# Nanobody design against a HicB-like antitoxin domain

The target is a HicB-like antitoxin of toxin-antitoxin system domain-containing protein from the unclassified Parcubacteria group.

Target sequence: MTRNIKVNKKIKMEVETLYGTFQVILEPEPDMGGYMVTVPKRPDVISWGKTQAHARRMAKEAIECSVEGEMLITFEKEGIVTIKKQRLSLA

Starting nanobody, numbered sequentially along the chain: EVQLVESGGGLVQTGDSLRLSCAASGSTFPIQLMAWFRQAPGKQRELVARVDNEGDTDYADFAKVRFTISRDTAKQTVYLQMSSLRPEDTAVYYCAVLYLAFKYWGQGTQVTVSS

Predicted starting complex, target first:
Amino acid sequence: MTRNIKVNKKIKMEVETLYGTFQVILEPEPDMGGYMVTVPKRPDVISWGKTQAHARRMAKEAIECSVEGEMLITFEKEGIVTIKKQRLSLA
Amino acid sequence: EVQLVESGGGLVQTGDSLRLSCAASGSTFPIQLMAWFRQAPGKQRELVARVDNEGDTDYADFAKVRFTISRDTAKQTVYLQMSSLRPEDTAVYYCAVLYLAFKYWGQGTQVTVSS
């Protein structure tokens, strides 16, 4: 192999959410298209978006879901709430 | 580690239909993106179709009318329904997934369309 292949550049952006502003990293996916989404402060948040704008929306939603889930688990552990089997978004 | 098992390829006639399947195993979290690619001899591998974890689909231009991608989230399986097959569709078809920031490829299944 003697030819350089184009290097995909990571895109850093700040995403405002209900729970603060998070750094989000978008990495172009060379084969499948779109952007892989990761969040350094929330390693459990991994997503994908078709465009940069779509990836930004997916990041915001995934971060908020992750933060809200963590808060509910903490509240249940401390006896503040009881998590029912029903989906909480309808209650 | 995700493992991909493809099936459904074979030899068919022009105008026939064929359904490819790809089952993913070893994932404990949702798979972000599932896709089919194809590679004909001497050509670059090309995207045929993709489907994300919201069910939104995208197709290559050549596939928009004749091919349908779908997924069964409970089985972690992606399908490619191919109809009105032509000799130009002859290729090795590969399943691919994007899972936890890693890309996984299947071994490929041969589709041969005779005149």

All structures here are computed, and effects on binding are predictions drawn from those models, not measurements.

Trial 1. The starting nanobody, which serves as the first template, receives phenylalanine in place of Asp52, a CDR2 residue that lies against the target's Trp48. The mutation is predicted to be deleterious and is dropped. The variant has no reliably placed complex, so its contacts cannot be read. A large ring may be a poor substitute for a short, charged side chain here.

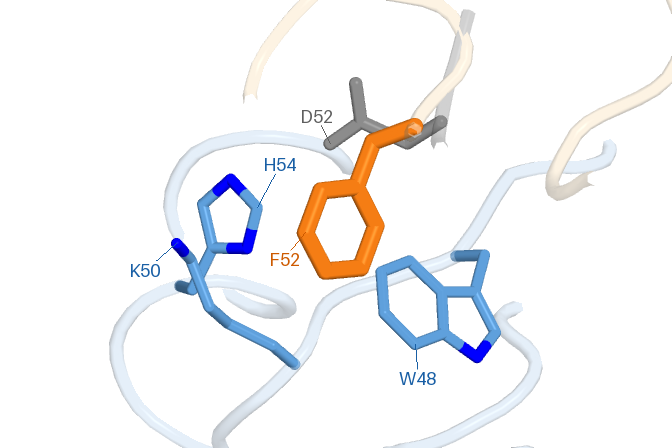
Phenylalanine in place of Asp52 near the target's Trp48, Lys50 and His54, with the old side chain gray, the new one orange and target residues blue. Each close-up shows one of several predicted models, with close polar atoms joined by dashes; the discussion ignores those that don't recur across predictions.

Trial 2. This variant has glycine in place of Leu33 in CDR1 and valine in place of Leu100 in CDR3. Leu33 touches the target's Met32 and Trp48, and Leu100 touches its Ile46. Predicted binding is reduced, and the template stays. The docking is uncertain. Losing the leucine's hydrophobic cover over Met32 and Trp48 is a plausible cause, though the two mutations cannot be separated.

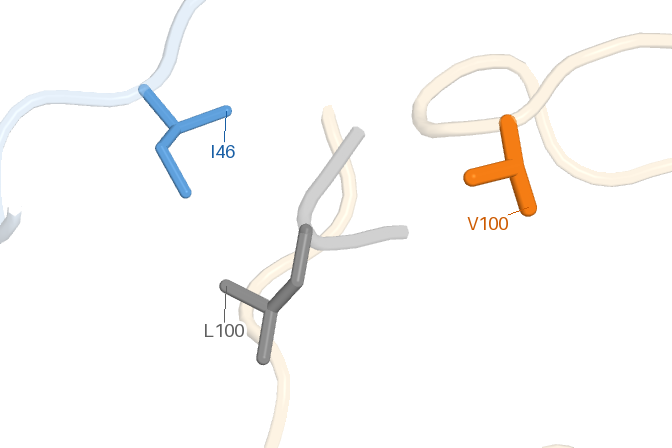
Valine in place of Leu100 beside the target's Ile46, with the variant laid onto the template's pose.

Trial 3. The binder takes tyrosine in place of Leu33 and arginine in place of Asp52. Both original residues meet the target's Trp48, and Leu33 also meets Met32. The modelled interaction gets weaker, so neither is kept. Again no dependable pose emerges. Two larger side chains may crowd Trp48, and the charge reversal at 52 could add to the cost.

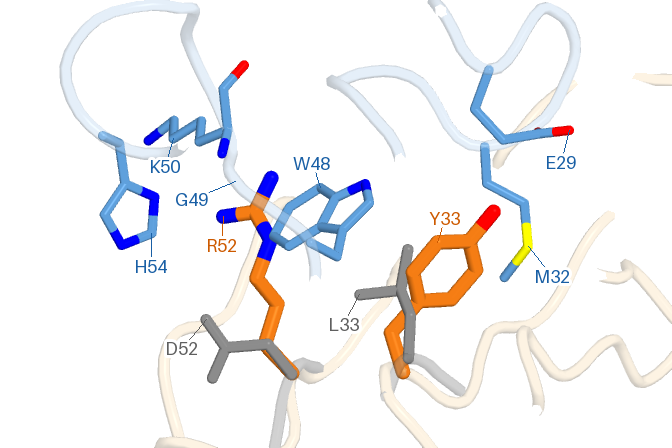
Tyrosine in place of Leu33 and arginine in place of Asp52, laid onto the template's pose near the target's Met32, Trp48 and Lys50.

Trial 4. CDR3 receives lysine in place of Ala101, which only grazes the target's Met36 and Ile46. The predicted effect is positive, and this variant becomes the template. Lys101 rests against Ile46, probably because its long carbon chain reaches a surface that alanine cannot. Elsewhere, the binder's Glu54 gains a hydrogen bond to the target's His54 and its Asp56 gains a salt bridge to Lys50, while its Arg45 loses one to Asp31. Part of the benefit may therefore come from a shift across the interface.

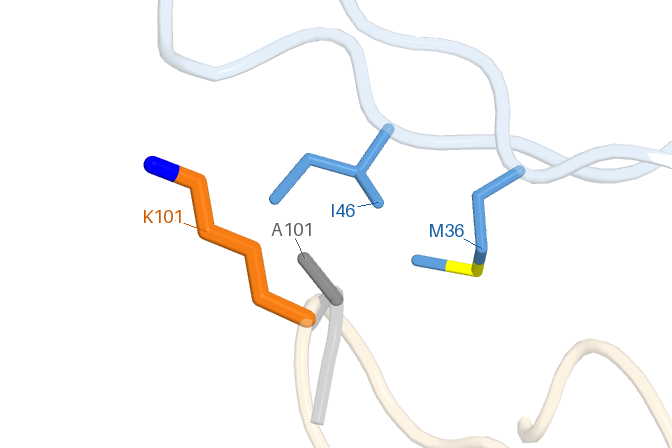
Lysine in place of Ala101, with the target's Met36 and Ile46.

Trial 5. The mutations are isoleucine in place of Asn53, a CDR2 residue without a lasting target contact, and glycine in place of Leu100, which sits on the target's Ile46. Predicted binding is improved, and both are carried forward. Ile53 brushes the target's Met58 and Leu90, while Gly100 just reaches Met36 and Ile46. Such light contacts do not explain the gain. With Lys101 now on Ile46, the leucine may be dispensable, but neither mutation is tested alone.

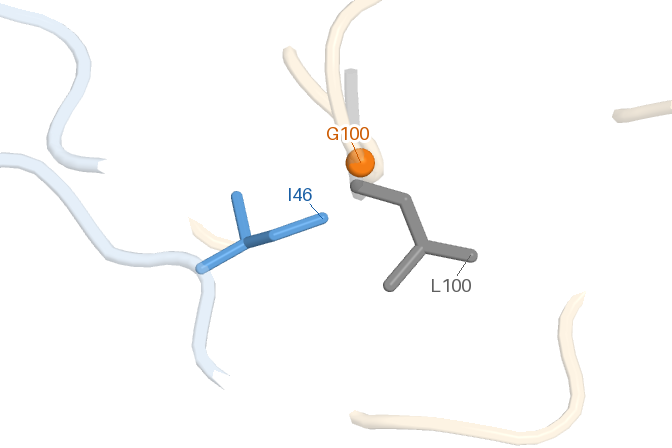
Glycine in place of Leu100, next to the target's Ile46.

Trial 6. CDR1 gets glycine in place of Phe29, which has no regular contact with the target, and leucine in place of Gln32, which lies on the target's Ser47. The pair is predicted to be beneficial and joins the template. Gly29 stays off the target, whereas Leu32 spans Ile46, Ser47 and Trp48. A nonpolar side chain plausibly suits this largely hydrophobic stretch better than an amide, although the glycine could also help by changing the loop's shape.

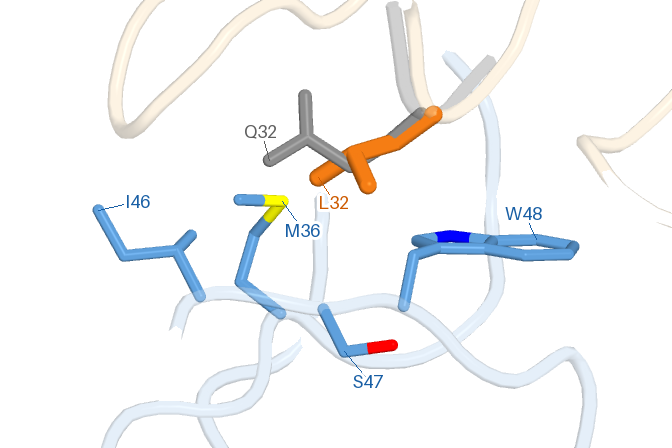
Leucine in place of Gln32, with the target's Met36, Ile46, Ser47 and Trp48.

Trial 7. The variant carries serine in place of Thr28 in CDR1 and glutamine in place of Tyr99 in CDR3. Neither original residue holds on to the target. The predicted effect is neutral, and the template is retained. The replacements form no stable contacts either, which probably explains the indifference.

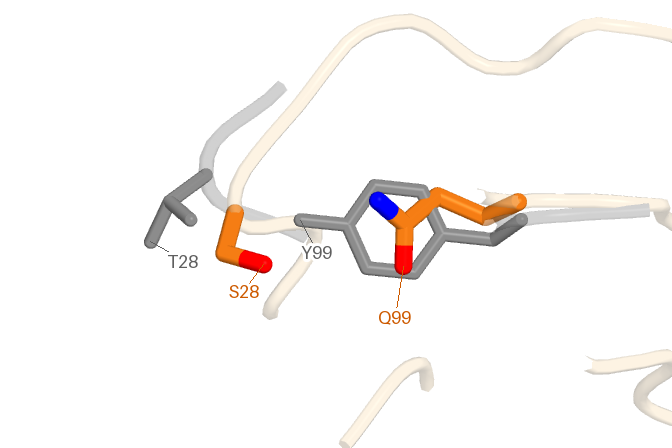
Serine in place of Thr28 and glutamine in place of Tyr99, with no target residue near enough to draw.

Trial 8. The sole mutation is valine in place of Asp52, the binder residue beside the target's Trp48. The modelled interaction gets much weaker, and Asp52 stays. Valine still touches Trp48, but the binder's Leu32 loses Trp48, its Ala96 loses Met32, and its Glu54 loses the hydrogen bond to His54. Since phenylalanine is also unfavorable here, the aspartate's charge or hydrogen bonding may help hold the surrounding interface in position.

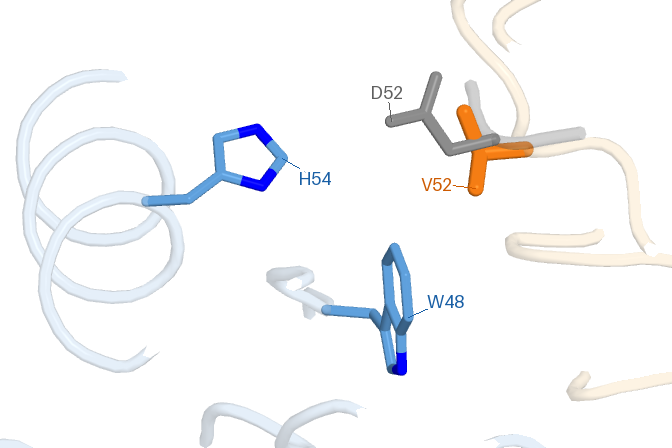
Valine in place of Asp52, with the target's Trp48 and His54.

Trial 9. This trial combines valine in place of Glu54 with phenylalanine in place of Gly100. The binder's Glu54 hydrogen-bonds to the target's His54 and lies against Met58, though close to the like-charged Glu61. Gly100 skims Met36 and Ile46. The predicted effect is negative, and both are discarded. Phe100 settles on Ile46, but Val54 no longer engages the target. Losing the hold on this target helix may outweigh any relief of charge repulsion, or the ring at 100 may itself be costly.

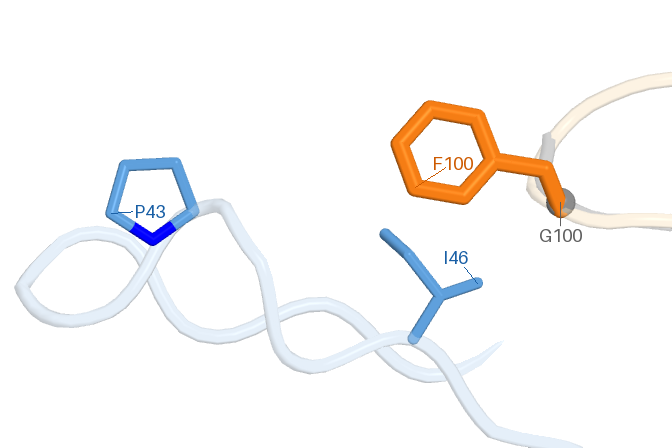
Phenylalanine in place of Gly100, near the target's Pro43 and Ile46.

Trial 10. CDR2 takes proline in place of Thr57, which makes no persistent target contact. Predicted binding is essentially unchanged, so the template stands. Pro57 is likewise off the interface. The binder's Pro30 picks up a contact with the target's Ala91, apparently too peripheral to matter.

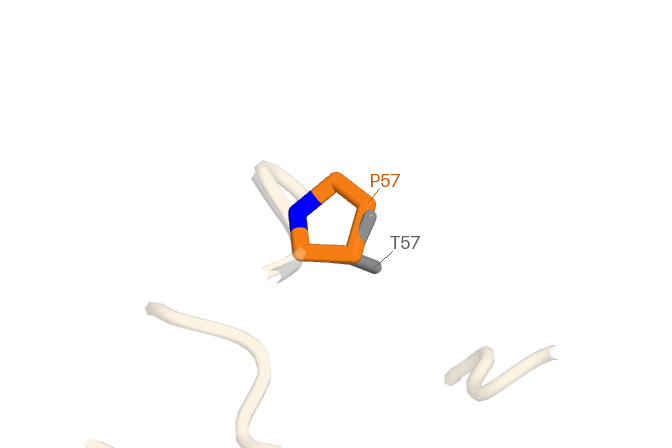
Proline in place of Thr57, with no target residue close enough to show.

Trial 11. The binder has phenylalanine in place of Leu33, which contacts the target's Met32 and Trp48, and isoleucine in place of Gly100, which is only lightly in touch with Met36 and Ile46. The combination is predicted to be strongly deleterious and is set aside. The complex cannot be placed with confidence. The same holds with glycine or tyrosine at 33, suggesting a close fit for leucine, though each of those variants also has a second mutation.

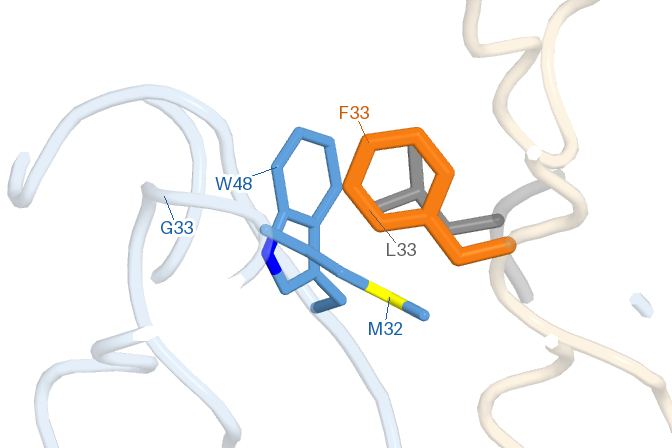
Phenylalanine in place of Leu33, with the target's Met32, Gly33 and Trp48.

Trial 12. CDR3 receives glutamine in place of Tyr99 and glycine in place of Phe102. Neither ring has a sustained contact with the target. The modelled interaction is about as strong as before, and the pair is not adopted. The new residues also stay clear, so these aromatic side chains seem to contribute little to the interface.

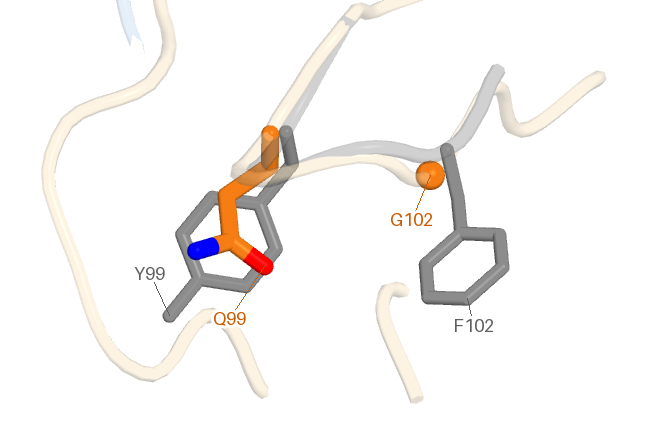
Glutamine in place of Tyr99 and glycine in place of Phe102, with no target residue within drawing range.

Trial 13. Here glutamine in place of Tyr99, a residue that does not engage the target, is tested alone. It is predicted to be neutral, and the template keeps its tyrosine. Gln99 finds no partner, consistent with a side chain outside the binding surface.

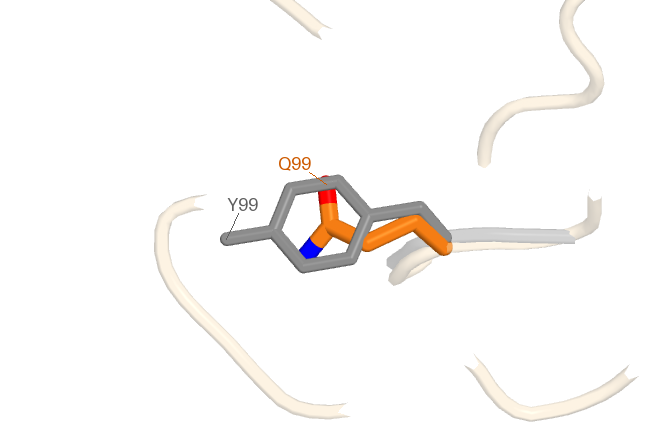
Glutamine in place of Tyr99, with no target residue nearby to draw.

Trial 14. The mutations are lysine in place of Arg50 in CDR2 and arginine in place of Lys103 in CDR3. Arg50 hydrogen-bonds to the backbone of the target's Met32 and lies against Trp48. Lys103 forms salt bridges with Glu29 and Asp31 and also touches Met32. Predicted binding is reduced, and the originals stay. Arg103 preserves the lysine's contacts, while the binder's new Lys50 keeps the hydrogen bond but loses Trp48. That loss is the likelier cause, since arginine's flat guanidinium group suits an aromatic ring, but the trial does not isolate it.

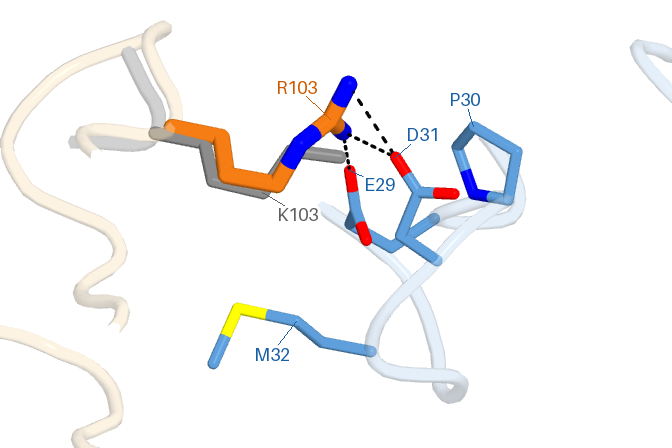
Arginine in place of Lys103, with the target's Glu29, Pro30, Asp31 and Met32.

Trial 15. Proline in place of Thr57 is paired with glutamine in place of Tyr99, at binder positions without consistent target contacts. The predicted effect is negligible, and neither is carried forward. Both new residues remain off the target. The binder's Ala96 loses touch with the target's Met32, at no evident cost.

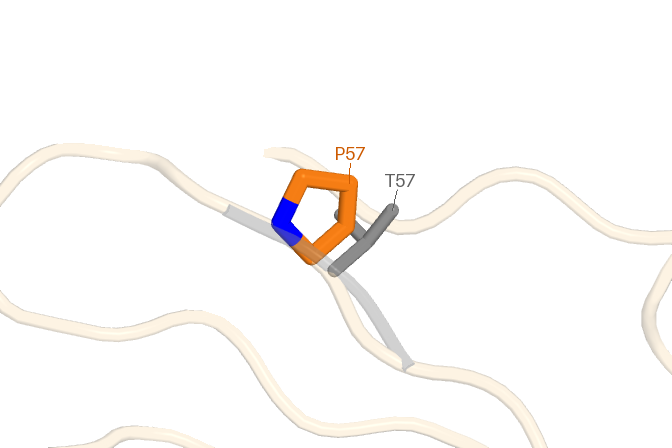
Proline in place of Thr57, with no target residue close enough to appear.

Trial 16. The only change is serine in place of Thr28, a CDR1 residue with no firm target contact. Predicted binding stays about the same, as does the template. Ser28 has no regular partner either, so the missing methyl group probably matters little.

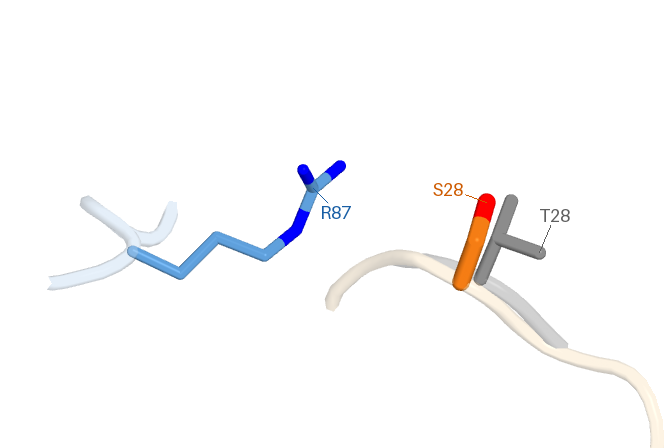
Serine in place of Thr28, with the target's Arg87.

The best design overall is the template from trial 6, which differs from the start at Gly29, Leu32, Ile53, Gly100 and Lys101. Its predicted binding is much improved, and its modelled interface is moderately confident.

Final sequence: EVQLVESGGGLVQTGDSLRLSCAASGSTGPILLMAWFRQAPGKQRELVARVDIEGDTDYADFAKVRFTISRDTAKQTVYLQMSSLRPEDTAVYYCAVLYGKFKYWGQGTQVTVSS

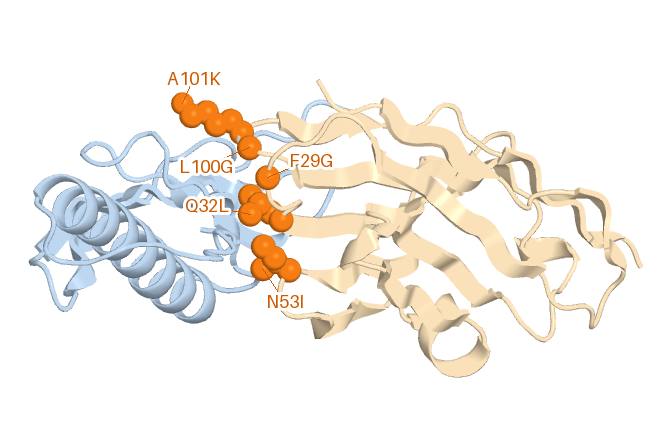
The whole final complex, with the target pale blue, the binder pale orange and the side chains that differ from the start as orange spheres.

The predictions favor a binder that covers the target's Met32, Ile46 and Trp48 with well-fitted nonpolar side chains. In the final model, the binder's Leu32, Leu33 and Leu98 do much of this, helped by Lys101 on Ile46 and Arg50 on Trp48. Around this patch, the target's acidic Glu29 and Asp31 suit positive partners: Lys103 pairs with both, and Arg45 again pairs with Asp31. The framework residues Phe37 and Trp105 lie against the same target loop. On the CDR2 side, the models favor acidic residues, with Asp52 beside Trp48, Glu54 bonded to the target's His54 and Asp58 paired with the target's Lys50.

The clearest thing to avoid is a hydrophobic replacement for Asp52. On the weaker evidence of paired mutations, the predictions also disfavor glycine or an aromatic ring at 33, lysine at 50, valine at 54 and renewed bulk at 100. The substitutions tried at binder positions 28, 57, 99 and 102 make little difference to predicted binding.